A phenylalanine juts from a glycine-rich loop of the target, a TfoX/Sxy family protein from Xanthomonadales, with a second phenylalanine right beside it. A nanobody directed at this site was edited step by step. All structures and binding changes described here were computed by a model, and none was measured.

Target sequence: MTQGRASKTNLASEYVAYIADQLSAHREVQVKRFFGGVALLANNIQFAIIMKDTLYFCVHPDNRQHYLDRGMGPFTYQTAKGTVSVQRYYEVPADILEDSEILASWMDIAMVDARQ

Starting nanobody: QVQLVESGGGLVQSGDSLRLSCTASGRDFSLLGMGWYRQAPGKRRELVADIDTEGYINYADSVKGRFTISRDNTKDTVYLQMNSLKPEDTAVYYCNAYDMEAERSYWGKGTQVTVSS

The predicted pose of the binder on its target:
């Protein structure tokens, strides 16, 4: 039996508050608890997750190269059978977080990708 | 297709403890995030606790320090140990499983917990 570890990525997290503030300048964002982190929704579409204080956007396979070209990889988690890669979610580069216009553009693409 | 069966609910007095269990089938349990939600009459369903595949946990503020979620991957079971129960904990408790890779959520039928004064 495994007793769990407390997650630092939660609704009270400073990182979550920072990211939600940055994205909310562009669109209204809802933040919900989501296992070891949070999910971000806009227009009732889950377009992002934050896990271990790292932002991931939803990515359709057609747009995956956009992230790979910047050296970003998928969200991964550990199981008893090894590491699982979640190809649906890719890490958002830190330099994108610093540019509100580019971040907004990437958020809009993620919202389109989340619907597919 | 994931099936979830809850057990362990019942009627108890304020201050008592209960342990809920939820057994999952139809998918490799180690790949599932597991959680407990509750719904009291006239209220929305709310998260109580969840635990991911790596063992990271979230608790609702109202239960933190009193409830403990845990999982046993050898028995395909998630538990909720509920201590120091209060009348406001009265609700139907639902087991939830989430397959992040498939982006699919599964729900049990729920088990009633009633806490009397």
């Amino acid at each position: 039996m495994t007793q769990g570890r407390a997650s630092k990525t939660n609704l009270a997290s400073e990182y979550v508050a920072y990211i939600a503030d940055q994205l909310s300048a562009h669109r209204e964002v809802q933040v919900k608890r989501f296992f070891g982190g949070v999910a971000l929704l806009a227009n009732n579409i889950q377009f992002a997750i934050i896990m271990k204080d790292t932002l991931y956007f939803c990515v359709h396979p057609d747009n995956r190269q956009h992230y790979l070209d910047r050296g970003m990889g998928p969200f991964t988690y550990q199981t008893a059978k090894g590491t699982v890669s979640v190809q649906r979610y890719y890490e958002v580069p830190a330099d994108i977080l610093e540019d509100s216009e580019i971040l907004a553009s990437w958020m809009d693409i993620a919202m389109v990708d989340a619907r597919q | 297709q994931v099936q979830l069966v809850e057990s362990g609910g019942g009627l108890v007095q304020s201050g008592d403890s209960l342990r809920l269990s939820c057994t999952a089938s139809g998918r490799d349990f180690s790949l599932l995030g597991m959680g407990w939600y509750r719904q009291a009459p006239g209220k929305r369903r709310e998260l109580v606790a969840d635990i991911d595949t790596e063992g990271y946990i979230n608790y609702a503020d109202s239960v933190k320090g009193r409830f403990t979620i845990s999982r046993d991957n050898t028995k395909d079971t998630v538990y909720l140990q509920m201590n120091s129960l209060k009348p406001e904990d009265t609700a139907v408790y639902y087991c939830n499983a989430y397959d992040m890779e498939a982006e699919r959520s599964y729900w049990g039928k729920g088990t009633q917990v009633t806490v009397s004064s």

Residues are numbered sequentially along each chain, without an antibody numbering scheme. The loop phenylalanine is the target's Phe35, which lay against the nanobody's Asp50, Asp52 and Tyr98 in the starting model. Every edit was made in the nanobody, and each mutant was built on and compared with the reference, meaning the best design up to that point.

## Tryptophan at 98

Y98W weakened the modelled interaction. In CDR3, Tyr98 had rested against the target's Phe34 and Phe35, and with tryptophan the complex could no longer be placed reliably. Aromatic rings suit such neighbours, but the larger double ring may not have fitted the space.

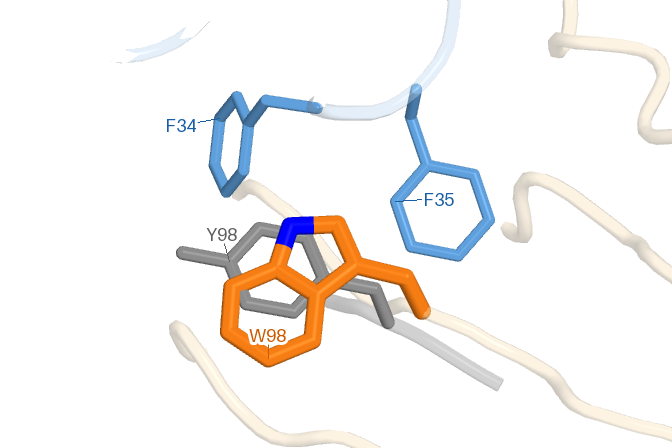
Y98W beside the target's Phe34 and Phe35, with the old side chain in gray, the new one in orange and target residues in blue. Each close-up shows one of several predicted models, with close polar atoms joined by dashes; the text follows the consensus of the predictions, so the two can differ.

## Glutamate at 52

D52E was predicted to be harmful. Asp52, in CDR2, had touched the target's Phe35, whereas the mutant gave no dependable binding arrangement. Glutamate keeps the negative charge and extends it by one carbon, which probably offered nothing to a nonpolar ring.

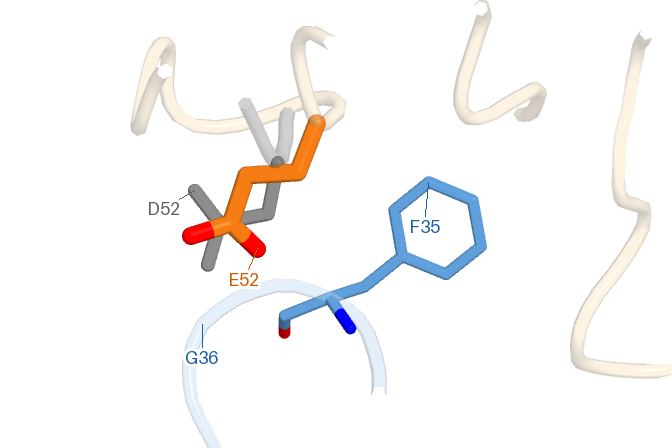
D52E near the target's Phe35 and Gly36.

## Lysine at 56

With Y56K, the modelled interface deteriorated. The CDR2 tyrosine had lain along Arg5 and Ser7 near the target's N-terminus, and the lysine mutant's position on the target was uncertain. Losing a flat ring and bringing a positive charge near Arg5 could both have contributed.

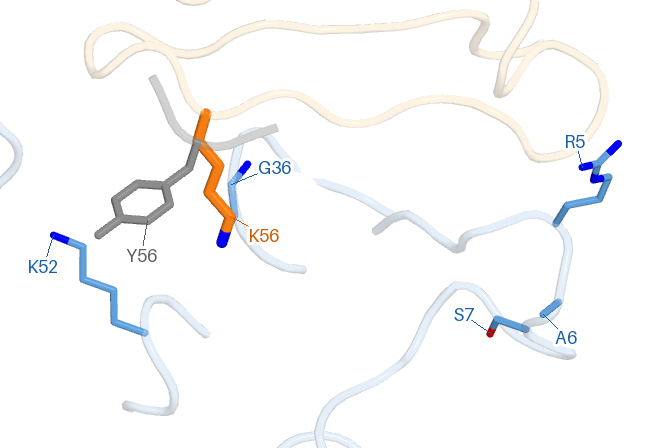
Y56K with the target's Arg5, Ala6, Ser7, Gly36 and Lys52.

## Aspartate at 53

Predicted binding was weaker for T53D. Thr53, in CDR2, had leaned on the target's Tyr77 while hydrogen bonding to the backbone of Gln78. The mutant yielded no trustworthy complex, so the cause is an inference: threonine offers a methyl group and a hydroxyl donor, and aspartate has neither.

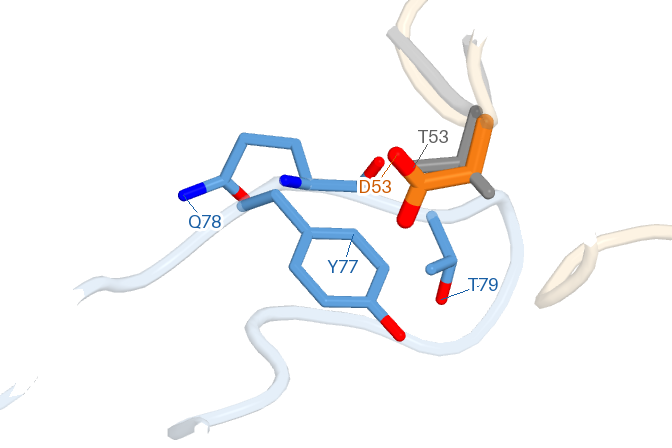
T53D laid onto the earlier design's pose, with the target's Tyr77, Gln78 and Thr79.

## Arginine at 31

L31R strengthened the modelled interaction. In CDR1, Leu31 had touched the target's Thr79. Arg31 instead reached Val84, and its backbone formed a hydrogen bond with the target's Tyr77, although the nanobody's Glu54 lost contact with that tyrosine. Arginine's long, flexible stem can cover a nonpolar group while its charged tip stays wet, which may explain the fit. This mutant became the reference.

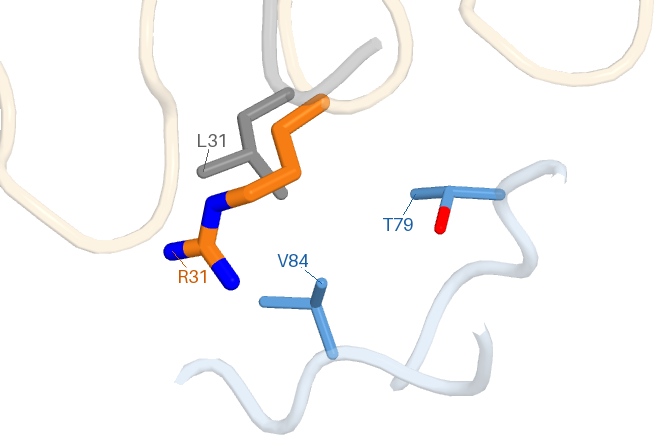
L31R with the target's Thr79 and Val84.

## Glutamine at 103

E103Q made predicted binding weaker. Glu103, in CDR3, had formed a salt bridge with the target's Arg88. Glutamine touched and hydrogen bonded to both Arg88 and Tyr89, but could not keep the charge pairing. Elsewhere, the nanobody's Glu54 and Tyr56 gained contacts, while Thr53 lost its bond to the target's Gln78 backbone. In this setting, the additions apparently did not repay the losses.

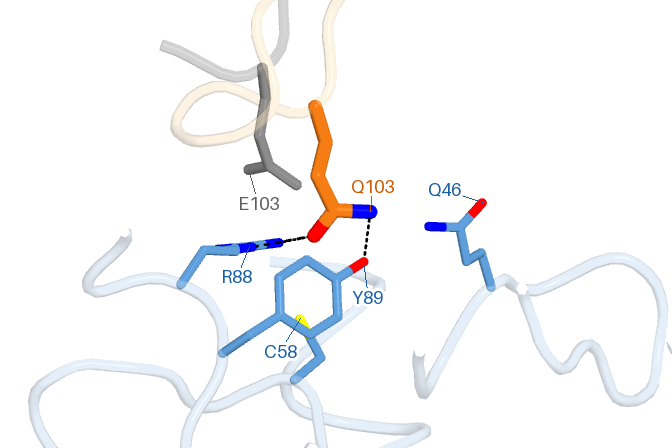
E103Q among the target's Gln46, Cys58, Arg88 and Tyr89.

## Tyrosine at 31

The modelled interface deteriorated with R31Y. Tyrosine lay against the target's Thr79 and Lys81, giving up arginine's contact with Val84 and the backbone bond to Tyr77. The nanobody's Thr53 also parted from Thr79, and its framework from the target's Met1. Like the original leucine, tyrosine settled by Thr79, suggesting that reaching Val84 was more useful.

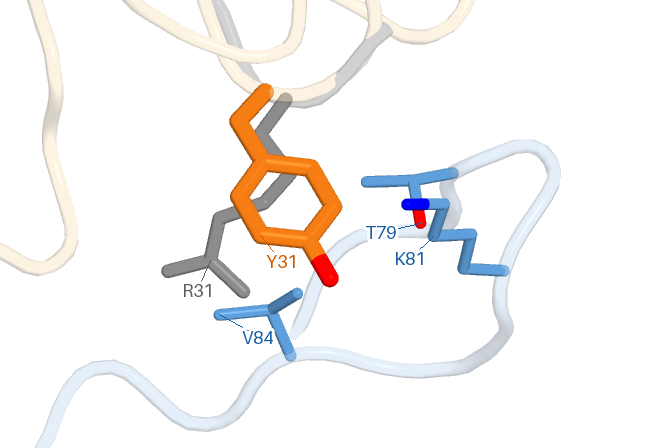
R31Y with the target's Thr79, Lys81 and Val84.

## Arginine at 30

S30R greatly weakened the modelled interaction. Ser30, in CDR1, had only grazed the target's Thr79, Ala80 and Lys81, yet replacing it left the model unsure how the proteins met. Arginine may have been too bulky there, or repelled by Lys81. A residue with little contact does not necessarily have room to grow.

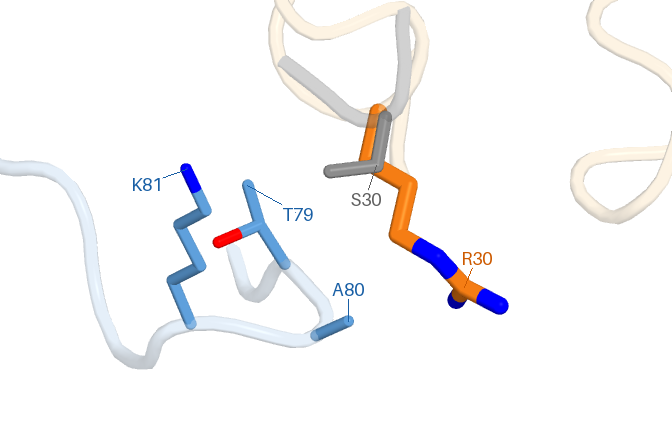
S30R beside the target's Thr79, Ala80 and Lys81.

## Arginine at 98

Y98R was predicted to be harmful. The tyrosine ring that had met the target's Phe34 and Phe35 was gone, and no convincing complex emerged. Arginine can stack on aromatic rings, but its charge is costly to bury. Together with the tryptophan result, this suggested a preference for an uncharged ring of about tyrosine's size.

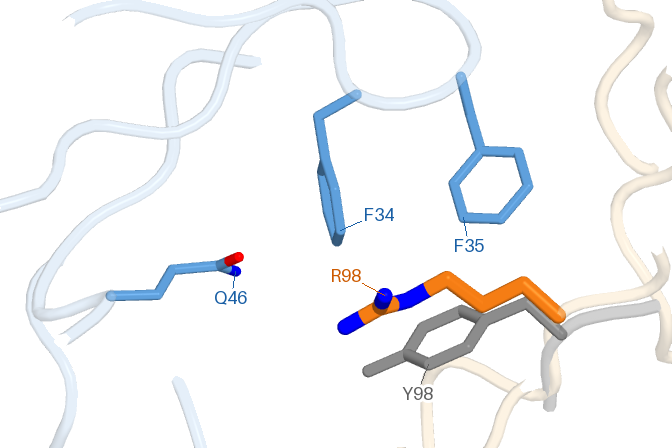
Y98R near the target's Phe34, Phe35 and Gln46.

## Leucine at 100, glutamine at 103

With M100L/E103Q, the modelled interface improved. In CDR3, Leu100 kept methionine's contacts with the target's Phe34, Phe75 and Val86 and added Tyr89. Gln103 gave up the salt bridge but stayed against the target's Arg88, hydrogen bonding to Tyr89 and the Gln46 backbone. The nanobody's Glu101 gained contact with Val86, while Asp50 lost its bond to the Phe35 backbone, among other adjustments.

Since E103Q alone had done worse against the same reference, the branched, less flexible leucine plausibly helped seat the loop. M100L was never tried alone, however, so it is unknown whether the glutamine helped or was merely tolerated. Both edits were carried forward, joining L31R in the reference.

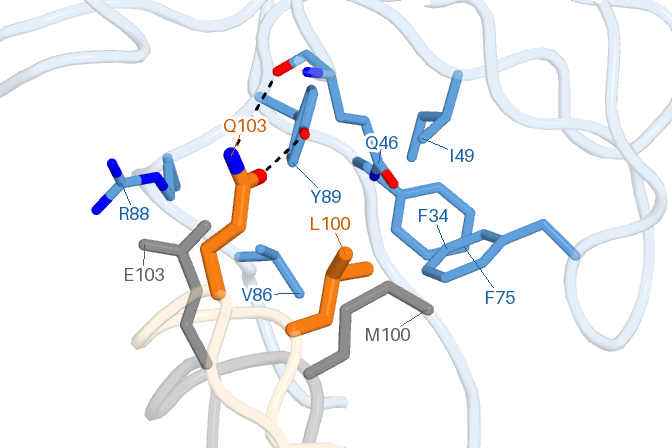
M100L/E103Q with the target's Phe34, Gln46, Ile49, Phe75, Val86, Arg88 and Tyr89.

## Aspartate at 58

Predicted binding was much weaker with N58D. Asn58, in CDR2, had hydrogen bonded to the backbone of the target's Phe35, whereas aspartate touched Arg33 without forming a salt bridge. The nanobody's Asp52 also lost its bond to the Gly36 backbone. Asparagine can donate a hydrogen bond and aspartate cannot, which may have unsettled the hold on this loop despite the similar shape.

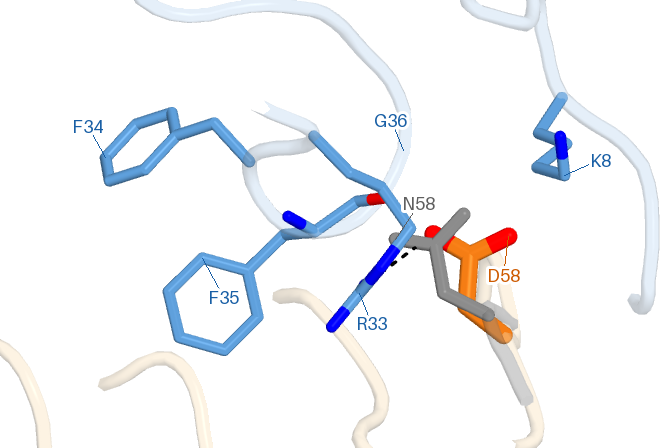
N58D with the target's Lys8, Arg33, Phe34, Phe35 and Gly36.

## Tyrosine at 101

E101Y caused a large deterioration of the modelled interface. Glu101, in CDR3, had lain along the target's Val86 and Gln87 and hydrogen bonded to the backbone of Gln87 and Arg88. The mutant could not be positioned with any certainty. A carboxylate is well suited to accepting bonds from backbone NH groups, a role that a bulky phenol probably could not fill.

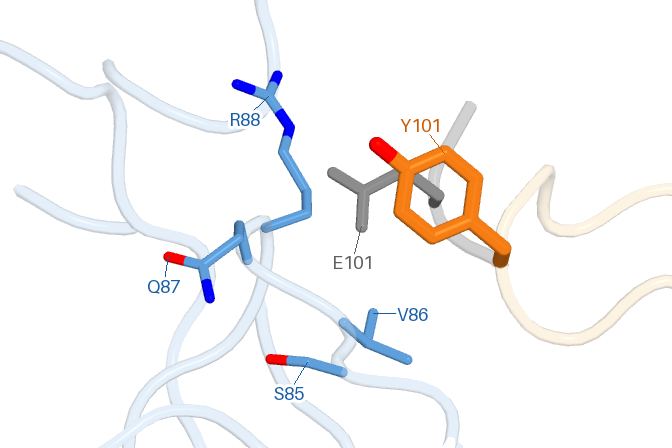
E101Y beside the target's Ser85, Val86, Gln87 and Arg88.

## Lysine at 101

E101K was predicted to be very harmful. Lysine touched the target's Val84 and kept none of glutamate's bonds to the Gln87 and Arg88 backbone, while contacts in CDR1 and CDR2 were reshuffled. Its amine cannot accept those bonds and may also be repelled by Arg88. Both replacements at this position thus pointed to the value of a good hydrogen bond acceptor.

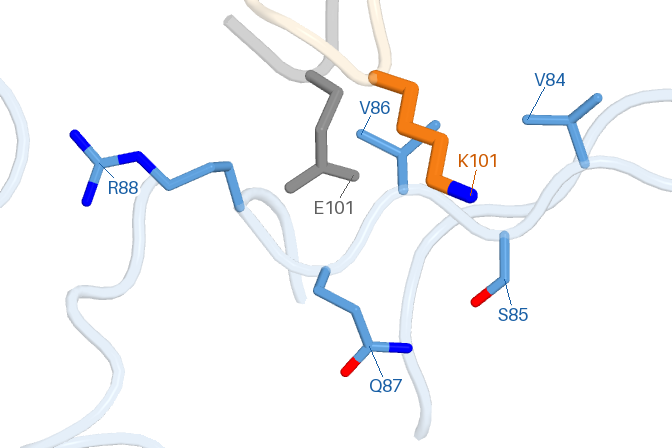
E101K along the target's Val84, Ser85, Val86, Gln87 and Arg88.

## Phenylalanine at 100

The modelled interaction got much weaker with L100F. The ring retained leucine's contacts with the target's Phe34 and Phe75 and reached Phe35, Met51 and Tyr77, but left Val86 and Tyr89. The nanobody's Asp50 gained bonds to the backbone of the Phe35 loop, while Asp52 and Asn58 lost theirs. Methionine and leucine had both touched Val86, so the rigid ring may have sat in the wrong part of the patch. Touching more hydrophobic surface was not enough.

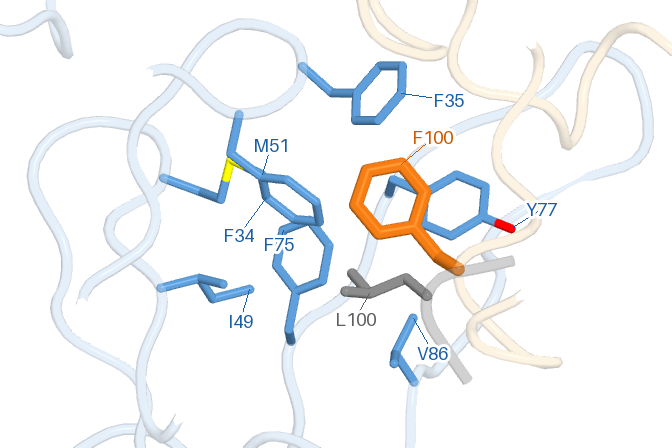
L100F among the target's Phe34, Phe35, Ile49, Met51, Phe75, Tyr77 and Val86.

## Serine at 102

A102S made predicted binding far weaker. Ala102, in CDR3, had only brushed the target's Arg88, and serine made no persistent contact. Its neighbours did change: Glu101 lost the target's Val86 and its bond to the Arg88 backbone, and Gln103 lost its bond to the Gln46 backbone. The position's own contacts do not explain so large an effect, but serine may have altered the shape of the loop.

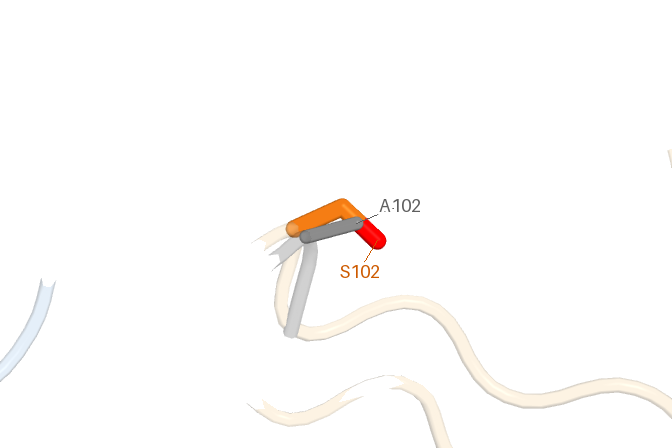
A102S, with no target residue close enough to be drawn.

## Leucine at 52

D52L greatly strengthened the modelled interaction. Asp52 had touched the target's Phe35 and bonded to the Gly36 backbone. Leucine gave up that bond and nestled among Phe35, Phe75 and Tyr77. Those rings probably suited a nonpolar side chain better than a carboxylate, consistent with the earlier result for glutamate.

The nanobody also shifted on the target, so the gain may not have been purely local. The backbone bond to the target's Tyr77 passed from Arg31 to Ser30, and Arg31 bonded to the target's Ser85 backbone. Glu54 lost its bond to the target's Arg5 and its salt bridge with Lys52. The edit was kept.

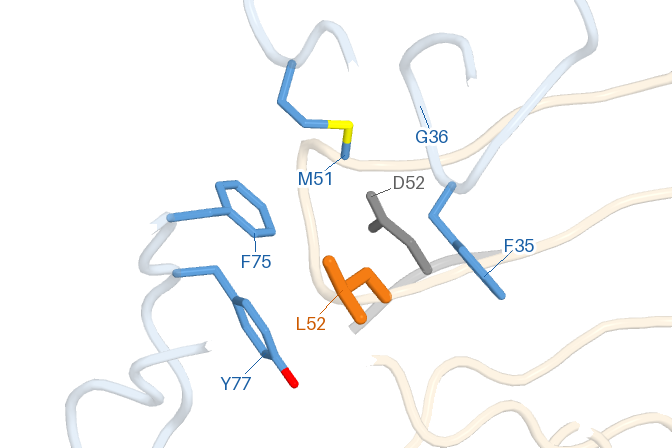
D52L with the target's Phe35, Gly36, Met51, Phe75 and Tyr77.

## The resulting design

The best design overall carried L31R/D52L/M100L/E103Q. Its predicted binding was far stronger than that of the starting nanobody, and its interface was modelled with confidence.

Final nanobody: QVQLVESGGGLVQSGDSLRLSCTASGRDFSRLGMGWYRQAPGKRRELVADILTEGYINYADSVKGRFTISRDNTKDTVYLQMNSLKPEDTAVYYCNAYDLEAQRSYWGKGTQVTVSS

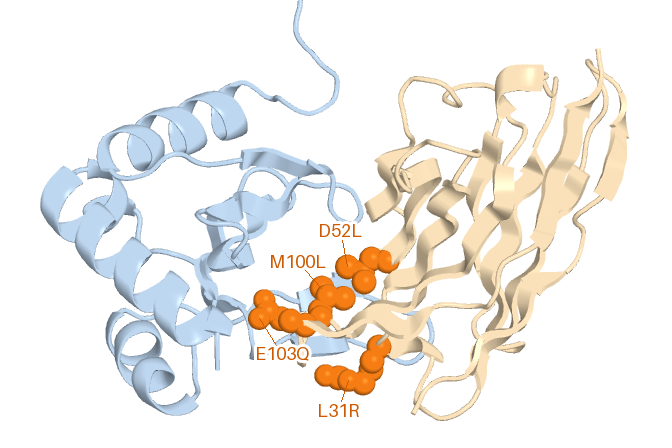
The whole final complex, with the target in pale blue, the nanobody in pale orange and the side chains that differ from the start as orange spheres.

## What this target wants

The predictions favored covering the target's Phe34, Phe35, Phe75, Tyr77 and Val86 with uncharged side chains of the right size: leucine at nanobody positions 52 and 100, and tyrosine at 98. Tyr56 was also preferred to lysine, and ended up against the target's Met51, Lys52 and Phe75.

Around that core, they favored polar groups matched to exposed target backbone. The nanobody's Asn58 bonded to the glycine-rich loop, Thr53 to Gln78, and Glu101 to Gln87 and Arg88. Arginine at 31 served by reaching the target's Val84 and Ser85. Glutamine at 103 came out ahead only together with Leu100.

The predictions disfavored charge at 52 and 98, larger rings at 98 and 100, aspartate at 53 and 58, and replacing the acceptor at 101 with tyrosine or lysine. They also favored leaving the small Ser30 and Ala102 in place, since changing either was very costly even though both had scarcely touched the target.